Side-chain replacements in a nanobody against a beta-ketoacyl synthase domain protein

The target is a beta-ketoacyl synthase N-terminal domain-containing protein from unclassified Opitutaceae: MLTAYIQAAHVEDPGDEEPAATRERLKDRFPRGATRRMTQLGLLVGSVMEPLAPTENDTLVYASEYAESRALEGFLDSFPSASPTLFQTSIHPSAVQQFLIQRQQAVRTFFPMTGRENLVAHALQVALLADTPRSLVCGGEERGTWLLQNGVASARTFAFSLSLTKEPGNAIGELSLSETDPAPGELNLLRFFQALRDREPLLLNAAPALRLTLSWR

The starting binder is a 123-residue nanobody: QVQLQESGGGLVQAGGSLRLSCAASGQTYGILLMGWFRQAPGKEREFVALIVFIIDRTYYADSVQGRFTISRDNAETTVYLQMNSLKPEDTAVYYCAALAFGFFSFGGFEAYWGQGTQVTVSS

Predicted starting complex, target first:
């Protein structure tokens, strides 16, 4: 059984807010001029990560099923007229990397995690097995537009962050992972986000043989 | 990391055909799309064709529409460019490119390029 104490949890649930509105709403949360180069997901993840004050002594886990789907849509919309320049310059940093870059912030170890199958379970396993005193978990999704019709983008925009420690401290909650008899996994990123947003307890299989207990104080 | 290896280039007469291949290796399960670009001497690299794996869609530059066909194999890690009705102006180095999720972009997107293969169309 792996156990961690939640020292902080932050969420962003902007609904149907468009990227320009997100930028205007969050502009004062970032250094002057920084927001022009950040995607909507980058802004949202950055805003929930800022209060955690990441350091070079932290493990950081970033989880997203679809990542920067608006950027991918924009890239695909440029074809067939696209210049090779778009392709040549296409290291497109993730939301969390956008935040770290503009603050010139390092962390001890970083685990970017994508995909849909058992994403939360794997992200939490990595975070709880880390050897640093504190593990930070963040993630989110950016609502797609036309890619949504193909089932390769999220229907929802949201972001979250967690600060996890091995010692109780002044924890606001607790989570545990334990082996259990196989049953279907019930947890995706949206469901986990909703539990954080609503301070909802969880007792469910995060993966077929892995049970998550989430409780709040 | 993704490595791309082109093959199939060469010398062909105008009106002829040629088939290019691009094999991807490494962490190929994260590849979202692959395509072909070309660069003639003294010119900028230009788009030729693209196949987007996640939505099974193809795109072509106007200059090659109807003459070139992009496709992929059953393993979805090799793409082909069938070039028919070749013209001298198709003479270029052809580059394979891929876009994939990457570790160094921290879960963002990264572009990968092959070394290029020469196609020469004689008049």
């Amino acid at each position: 059984m792996l156990t961690a104490y939640i020292q902080a949890a932050h969420v962003e649930d902007p609904g149907d807010e468009e990227p320009a509105a997100t930028r205007e709403r969050l502009k004062d949360r970032f250094p002057r001029g920084a927001t022009r180069r950040m995607t909507q997901l980058g802004l949202l993840v950055g805003s929930v990560m800022e209060p955690l004050a990441p350091t070079e002594n932290d493990t950081l886990v970033y989880a997203s099923e679809y990542a920067e789907s608006r950027a991918l849509e924009g890239f695909l919309d440029s074809f067939p007229s696209a210049s090779p320049t778009l392709f040549q310059t296409s290291i497109h940093p993730s939301a969390v990397q956008q935040f770290l870059i503009q603050r010139q912030q390092a962390v001890r170890t970083f685990f970017p995690m994508t995909g849909r199958e058992n994403l939360v379970a794997h992200a939490l396993q990595v975070a709880l097995l880390a050897d640093t005193p504190r593990s930070l978990v963040c993630g989110g999704e950016e609502r797609g537009t036309w890619l949504l019709q193909n089932g390769v983008a999220s229907a929802r925009t949201f972001a979250f962050s967690l600060s996890l420690t091995k010692e109780p401290g002044n924890a606001i909650g607790e989570l545990s992972l334990s082996e259990t008899d196989p049953a279907p996994g019930e947890l995706n990123l949206l469901r986990f986000f909703q539990a954080l947003r609503d301070r909802e307890p969880l007792l469910l299989n995060a993966a077929p043989a892995l049970r998550l207990t989430l409780s709040w104080r | 990391q993704v490595q791309l290896q082109e093959s199939g280039g060469g010398l062909v007469q105008a009106g002829g055909s040629l088939r290019l291949s691009c094999a991807a290796s490494g962490q190929t399960y994260g590849i979202l799309l692959m395509g072909w670009f070309r660069q003639a001497p003294g010119k900028e690299r230009e788009f030729v064709a693209l196949i987007v794996f996640i939505i099974d869609r193809t795109y072509y530059a106007d200059s090659v529409q109807g003459r070139f066909t992009i496709s992929r194999d059953n393993a979805e890690t090799t793409v082909y460019l069938q070039m028919n009705s070749l013209k001298p102006e198709d003479t270029a180095v052809y580059y394979c490119a891929a876009l994939a999720f990457g570790f160094f972009s921290f879960g963002g997107f990264e572009a990968y390029w092959g070394q290029g293969t020469q196609v020469t169309v004689s008049s």

Numbering is sequential along each chain and follows no antibody scheme. The binder's framework and CDR loops cover a hydrophobic patch formed by target F75, L76, F79 and F87, while CDR2 reaches target W146 and V152. CDR3 hydrogen-bonds to the backbone of a target loop at S90, H92 and S94. All structures and binding outcomes here are computed predictions, not measurements. Each mutant is built on the best design so far, called the baseline, and compared with it.

1. L50Y+G107I alters a CDR2 leucine resting on target F79 and a CDR3 glycine grazing target S94 and P112. The pair is predicted to be very harmful. No reliable complex emerges, so crowding by the larger side chains is only a possible explanation.

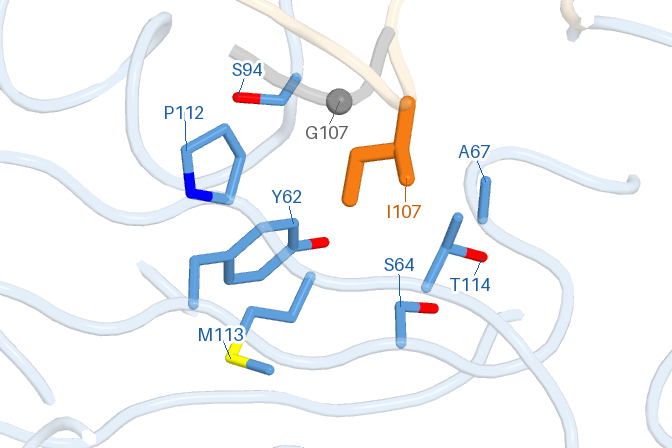
G107I near target S94, P112 and T114, with the old residue gray, the new orange and the target blue. Each close-up shows one of several predicted models, with close polar atoms joined by dashes; the discussion ignores those that don't recur across predictions.

2. F101R+F104I replaces two CDR3 phenylalanines, one against target A67, the other just brushing target Q97. The modelled interface improves, and this becomes the baseline. R101 hydrogen-bonds to the backbone of target Y66 and touches target T114, while I104 meets target I91 and bonds through its backbone to target Q97. Arginine plausibly suits exposed carbonyls, to which phenylalanine offers no donor, but either replacement could be responsible.

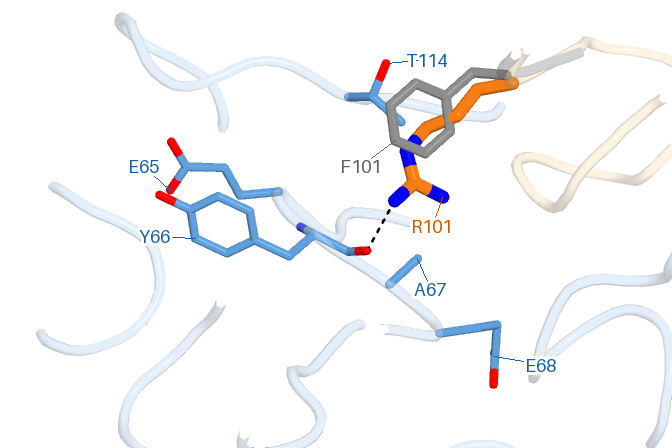
F101R with target Y66, A67 and T114.

3. I54L+F109A changes an isoleucine touching target V152 and a ring lying against target E68 and H92. The mutant is expected to be a much weaker binder. L54 retains its contact, but A109 no longer reaches target E68, and binder I104 loses its contacts. A methyl group probably leaves too much space unfilled.

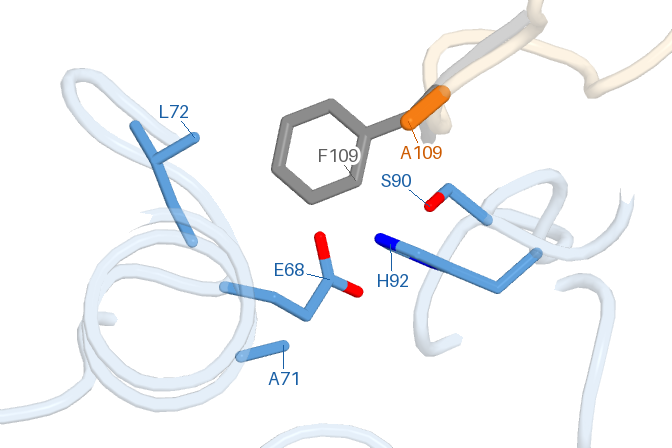
F109A with target E68, L72 and H92.

4. S105N+F109H exchanges the same ring, along with a serine hydrogen-bonded to target S94. This is expected to reduce affinity. H109 preserves the ring's contacts, whereas N105 loses the bonds to target S94 and neighbouring binder I104 disengages, suggesting a displaced CDR3 backbone.

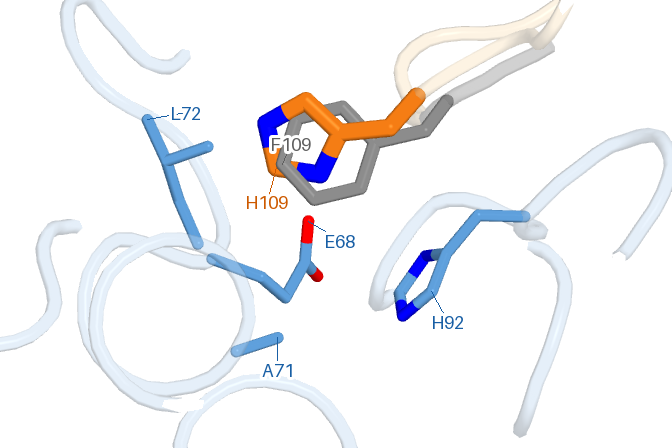
F109H with target E68 and H92.

5. F103L+F106T removes rings that touch, respectively, target P112 and target V96, Q97, L100 and F110. The modelled interface deteriorates. L103 shifts to target T114, and T106 keeps a backbone bond to target S94 but none of the packing. Threonine seems too short for this largely nonpolar surface.

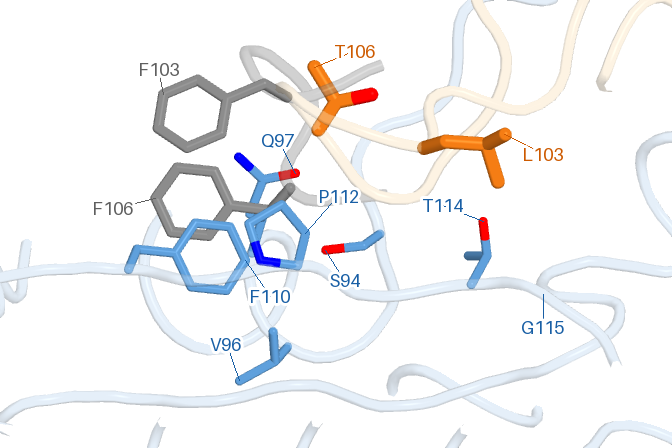
F103L and F106T with target Q97, F110, P112 and T114.

6. R57T+F106Q alters that same F106 and a CDR2 arginine at the fringe of target W146 and N150. The combination is predicted to be harmful. T57 makes no lasting contact, and Q106 hydrogen-bonds to target S94 and Q97. These polar bonds apparently cannot repay the lost hydrophobic packing.

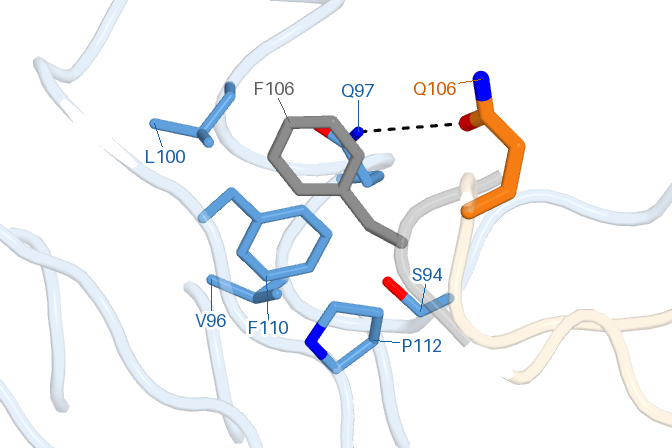
F106Q with target S94, Q97 and F110.

7. V52M+R101M replaces a valine on target L76 and the arginine bonded to the backbone of target Y66. Affinity is expected to fall sharply. The binder cannot be placed with confidence, so contacts give no explanation, although methionine lacks arginine's donors and needs more room than valine.

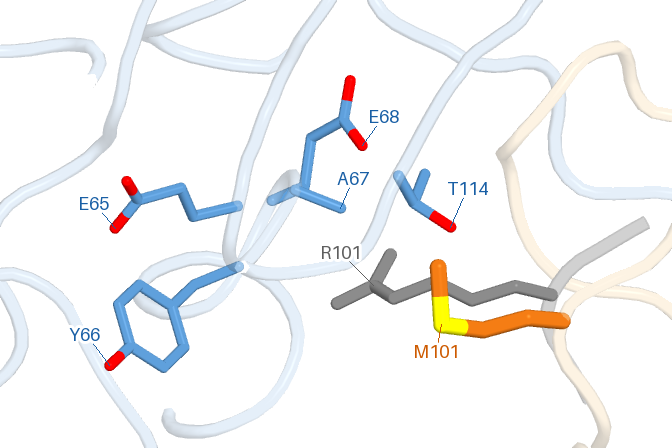
R101M with target Y66, A67 and T114.

8. R57N+F106M again changes the peripheral arginine and the ring beside target Q97 and F110. The pair is predicted to be harmless but no improvement, so the baseline stands. N57 finds no steady partner, while M106 retains target Q97, L100 and F110. A long, flexible hydrophobic chain appears able to stand in for the ring.

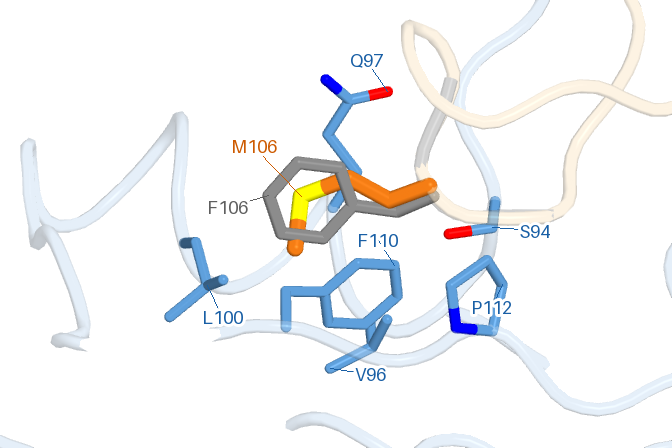
F106M with target Q97, L100 and F110.

9. A97Y+F109L changes an alanine at the base of CDR3, touching target F87, and the ring on target E68 and H92. The replacements are expected to enhance affinity, and both are carried forward. Y97 reaches target F75, and L109 keeps its predecessor's partners. The new aromatic contact may outweigh some lost packing on target F87.

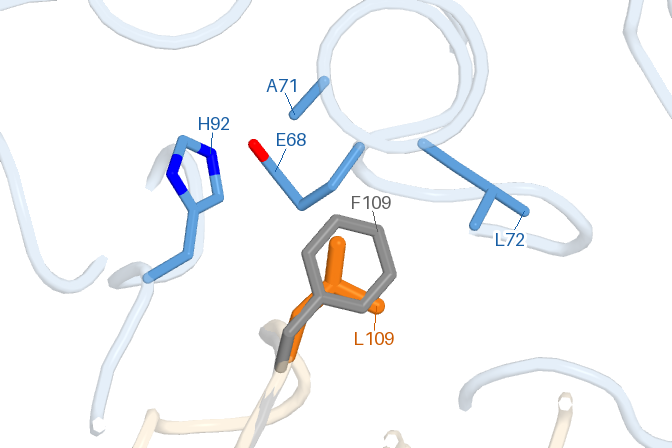
F109L with target E68, L72 and H92.

10. Y97L+L109F replaces the tyrosine on target F75 and restores phenylalanine beside target E68 and H92. The modelled interface deteriorates markedly. L97 touches target F87 instead of F75, and F109 trades target E68 for L72. Since earlier baselines accommodate F109, the change at 97 is the likelier cause.

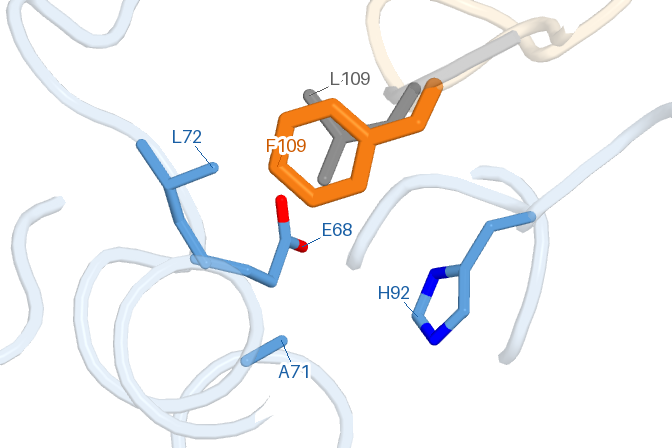
L109F with target E68, L72 and H92.

11. L50F+F106Y enlarges the leucine on target F79 and adds a hydroxyl to the ring on target Q97, L100 and F110. A weaker binder is expected. F50 gains target F75 and Y106 keeps the same partners, so the contacts do not explain the decline.

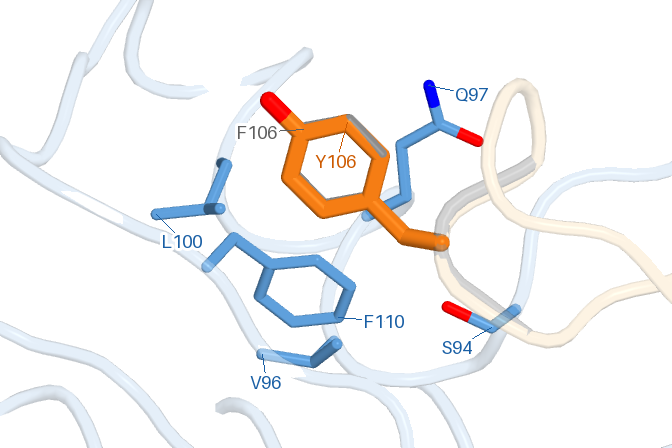
F106Y with target Q97, L100 and F110.

12. I54W+L109V alters an isoleucine now only skimming target L72 and V152, and the leucine on target E68 and H92. This is predicted to be strongly harmful. W54 lies against target L72, L147 and V152, but V109 loses target E68, and binder L33 and Y97 both leave target F75. Valine may be too short, or tryptophan may push the binder aside.

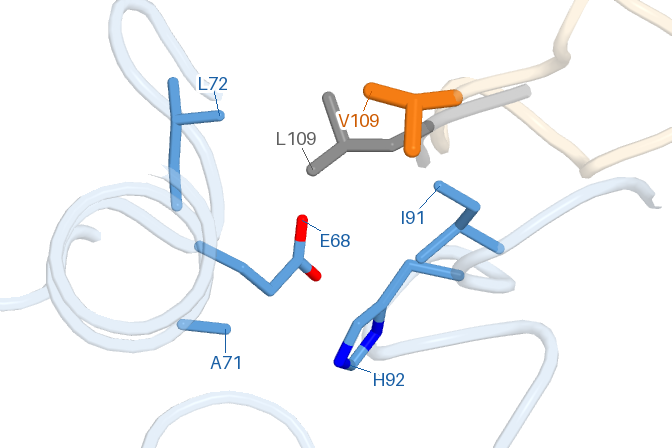
L109V with target E68, I91 and H92.

13. V52P+L109Y changes the CDR2 valine on target L76 and the same leucine on target E68 and H92. The pair is predicted to be helpful and enters the baseline. P52 makes little contact, whereas Y109 keeps both partners, adds target F87 and hydrogen-bonds to the backbone of target E68. Binder Y97 and L99 also engage target F87. Tyrosine probably supplies both bulk and a polar anchor, though proline may contribute by shaping CDR2.

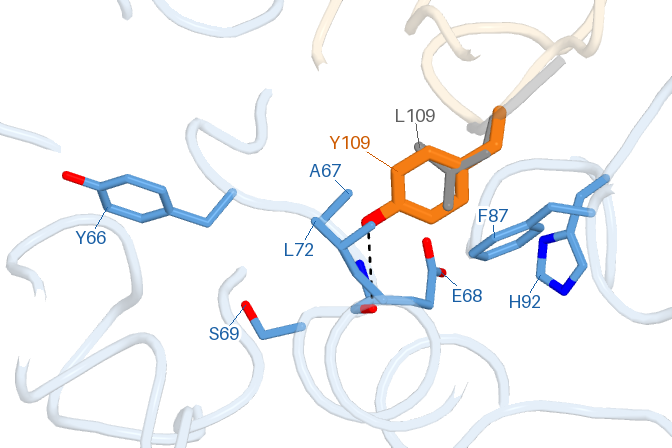
L109Y with target E68, F87 and H92.

14. S105N+E110N replaces the serine bonded to target S94 and a glutamate resting on target I91. A large loss of affinity is expected. Both asparagines make only glancing contacts, and the serine's bonds vanish as in mutant 4, again suggesting that asparagine fits poorly at 105.

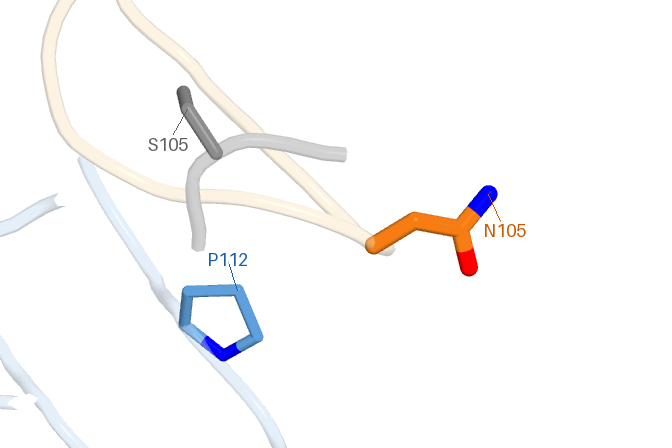
S105N near target P112, with the old binder overlaid on the new pose.

15. L50M+Y59P changes two CDR2 residues on target F79, the tyrosine also touching target L76. The modelled interface worsens. M50 picks up target L76 as P59 loses it, and binder S105 loses one bond to target S94. Proline, lacking both an aromatic ring and a backbone NH, may cover less surface and disturb the local fold.

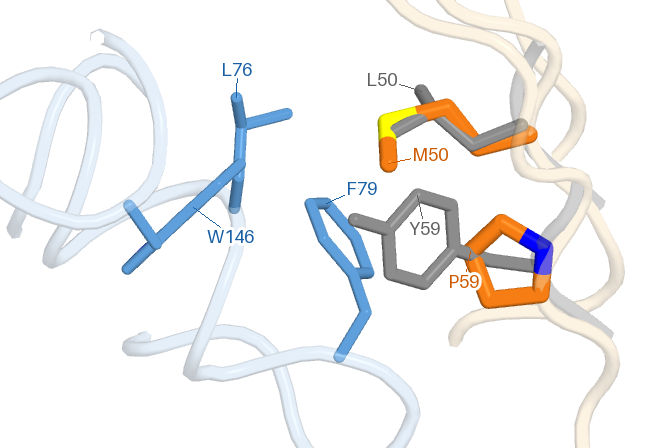
L50M and Y59P with target L76, F79 and W146.

16. I54T+F106I alters the isoleucine on target V152 and the ring on target Q97 and F110. The result is expected to be a far weaker binder. T54 keeps its contact and adds a backbone bond to target N150, but I106 loses its bond to target S94 and moves to target P112, M113 and T114. A side chain branched close to the backbone may fit the original position badly.

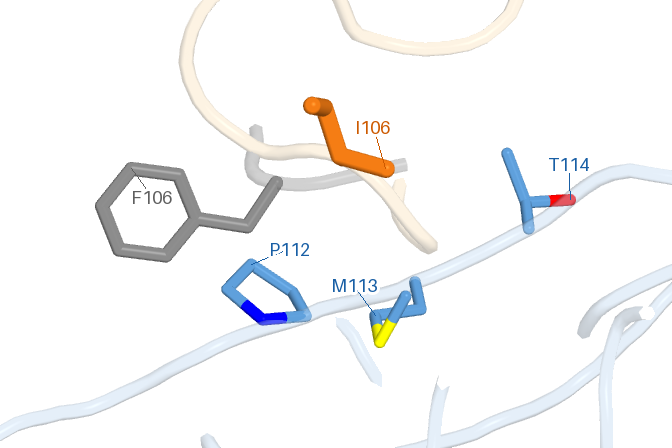
F106I near target P112, M113 and T114, with the old binder overlaid on the new pose.

The best design is mutant 13, which carries V52P+A97Y+F101R+F104I+F109Y relative to the start and has a confidently modelled, greatly improved interface: QVQLQESGGGLVQAGGSLRLSCAASGQTYGILLMGWFRQAPGKEREFVALIPFIIDRTYYADSVQGRFTISRDNAETTVYLQMNSLKPEDTAVYYCYALARGFISFGGYEAYWGQGTQVTVSS

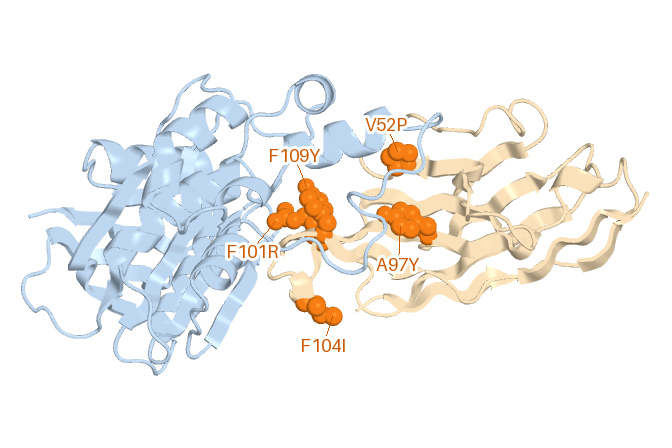
The final complex, with the target pale blue, the binder pale orange and side chains differing from the start as orange spheres.

The predictions favor a binder that covers target F75, F79 and F87 with hydrophobic side chains, supplied here by L33, F37, F47, L50, Y59, Y97 and L99. They also favor backbone pairing of binder 105, 109 and 111 with target S94, H92 and S90, with serine retained at 105. Elsewhere in CDR3, the preferred residues are tyrosine at 97, arginine at 101 to bond with the target backbone, isoleucine at 104, and phenylalanine or perhaps methionine at 106. Binder position 109 appears to need enough length to reach target E68, and tyrosine adds a hydrogen bond there.

The models argue against alanine or valine at binder 109, polar or beta-branched residues at 106, asparagine at 105 and aromatic rings at 50. Because the replacements come in pairs, each of these single-position preferences remains an inference.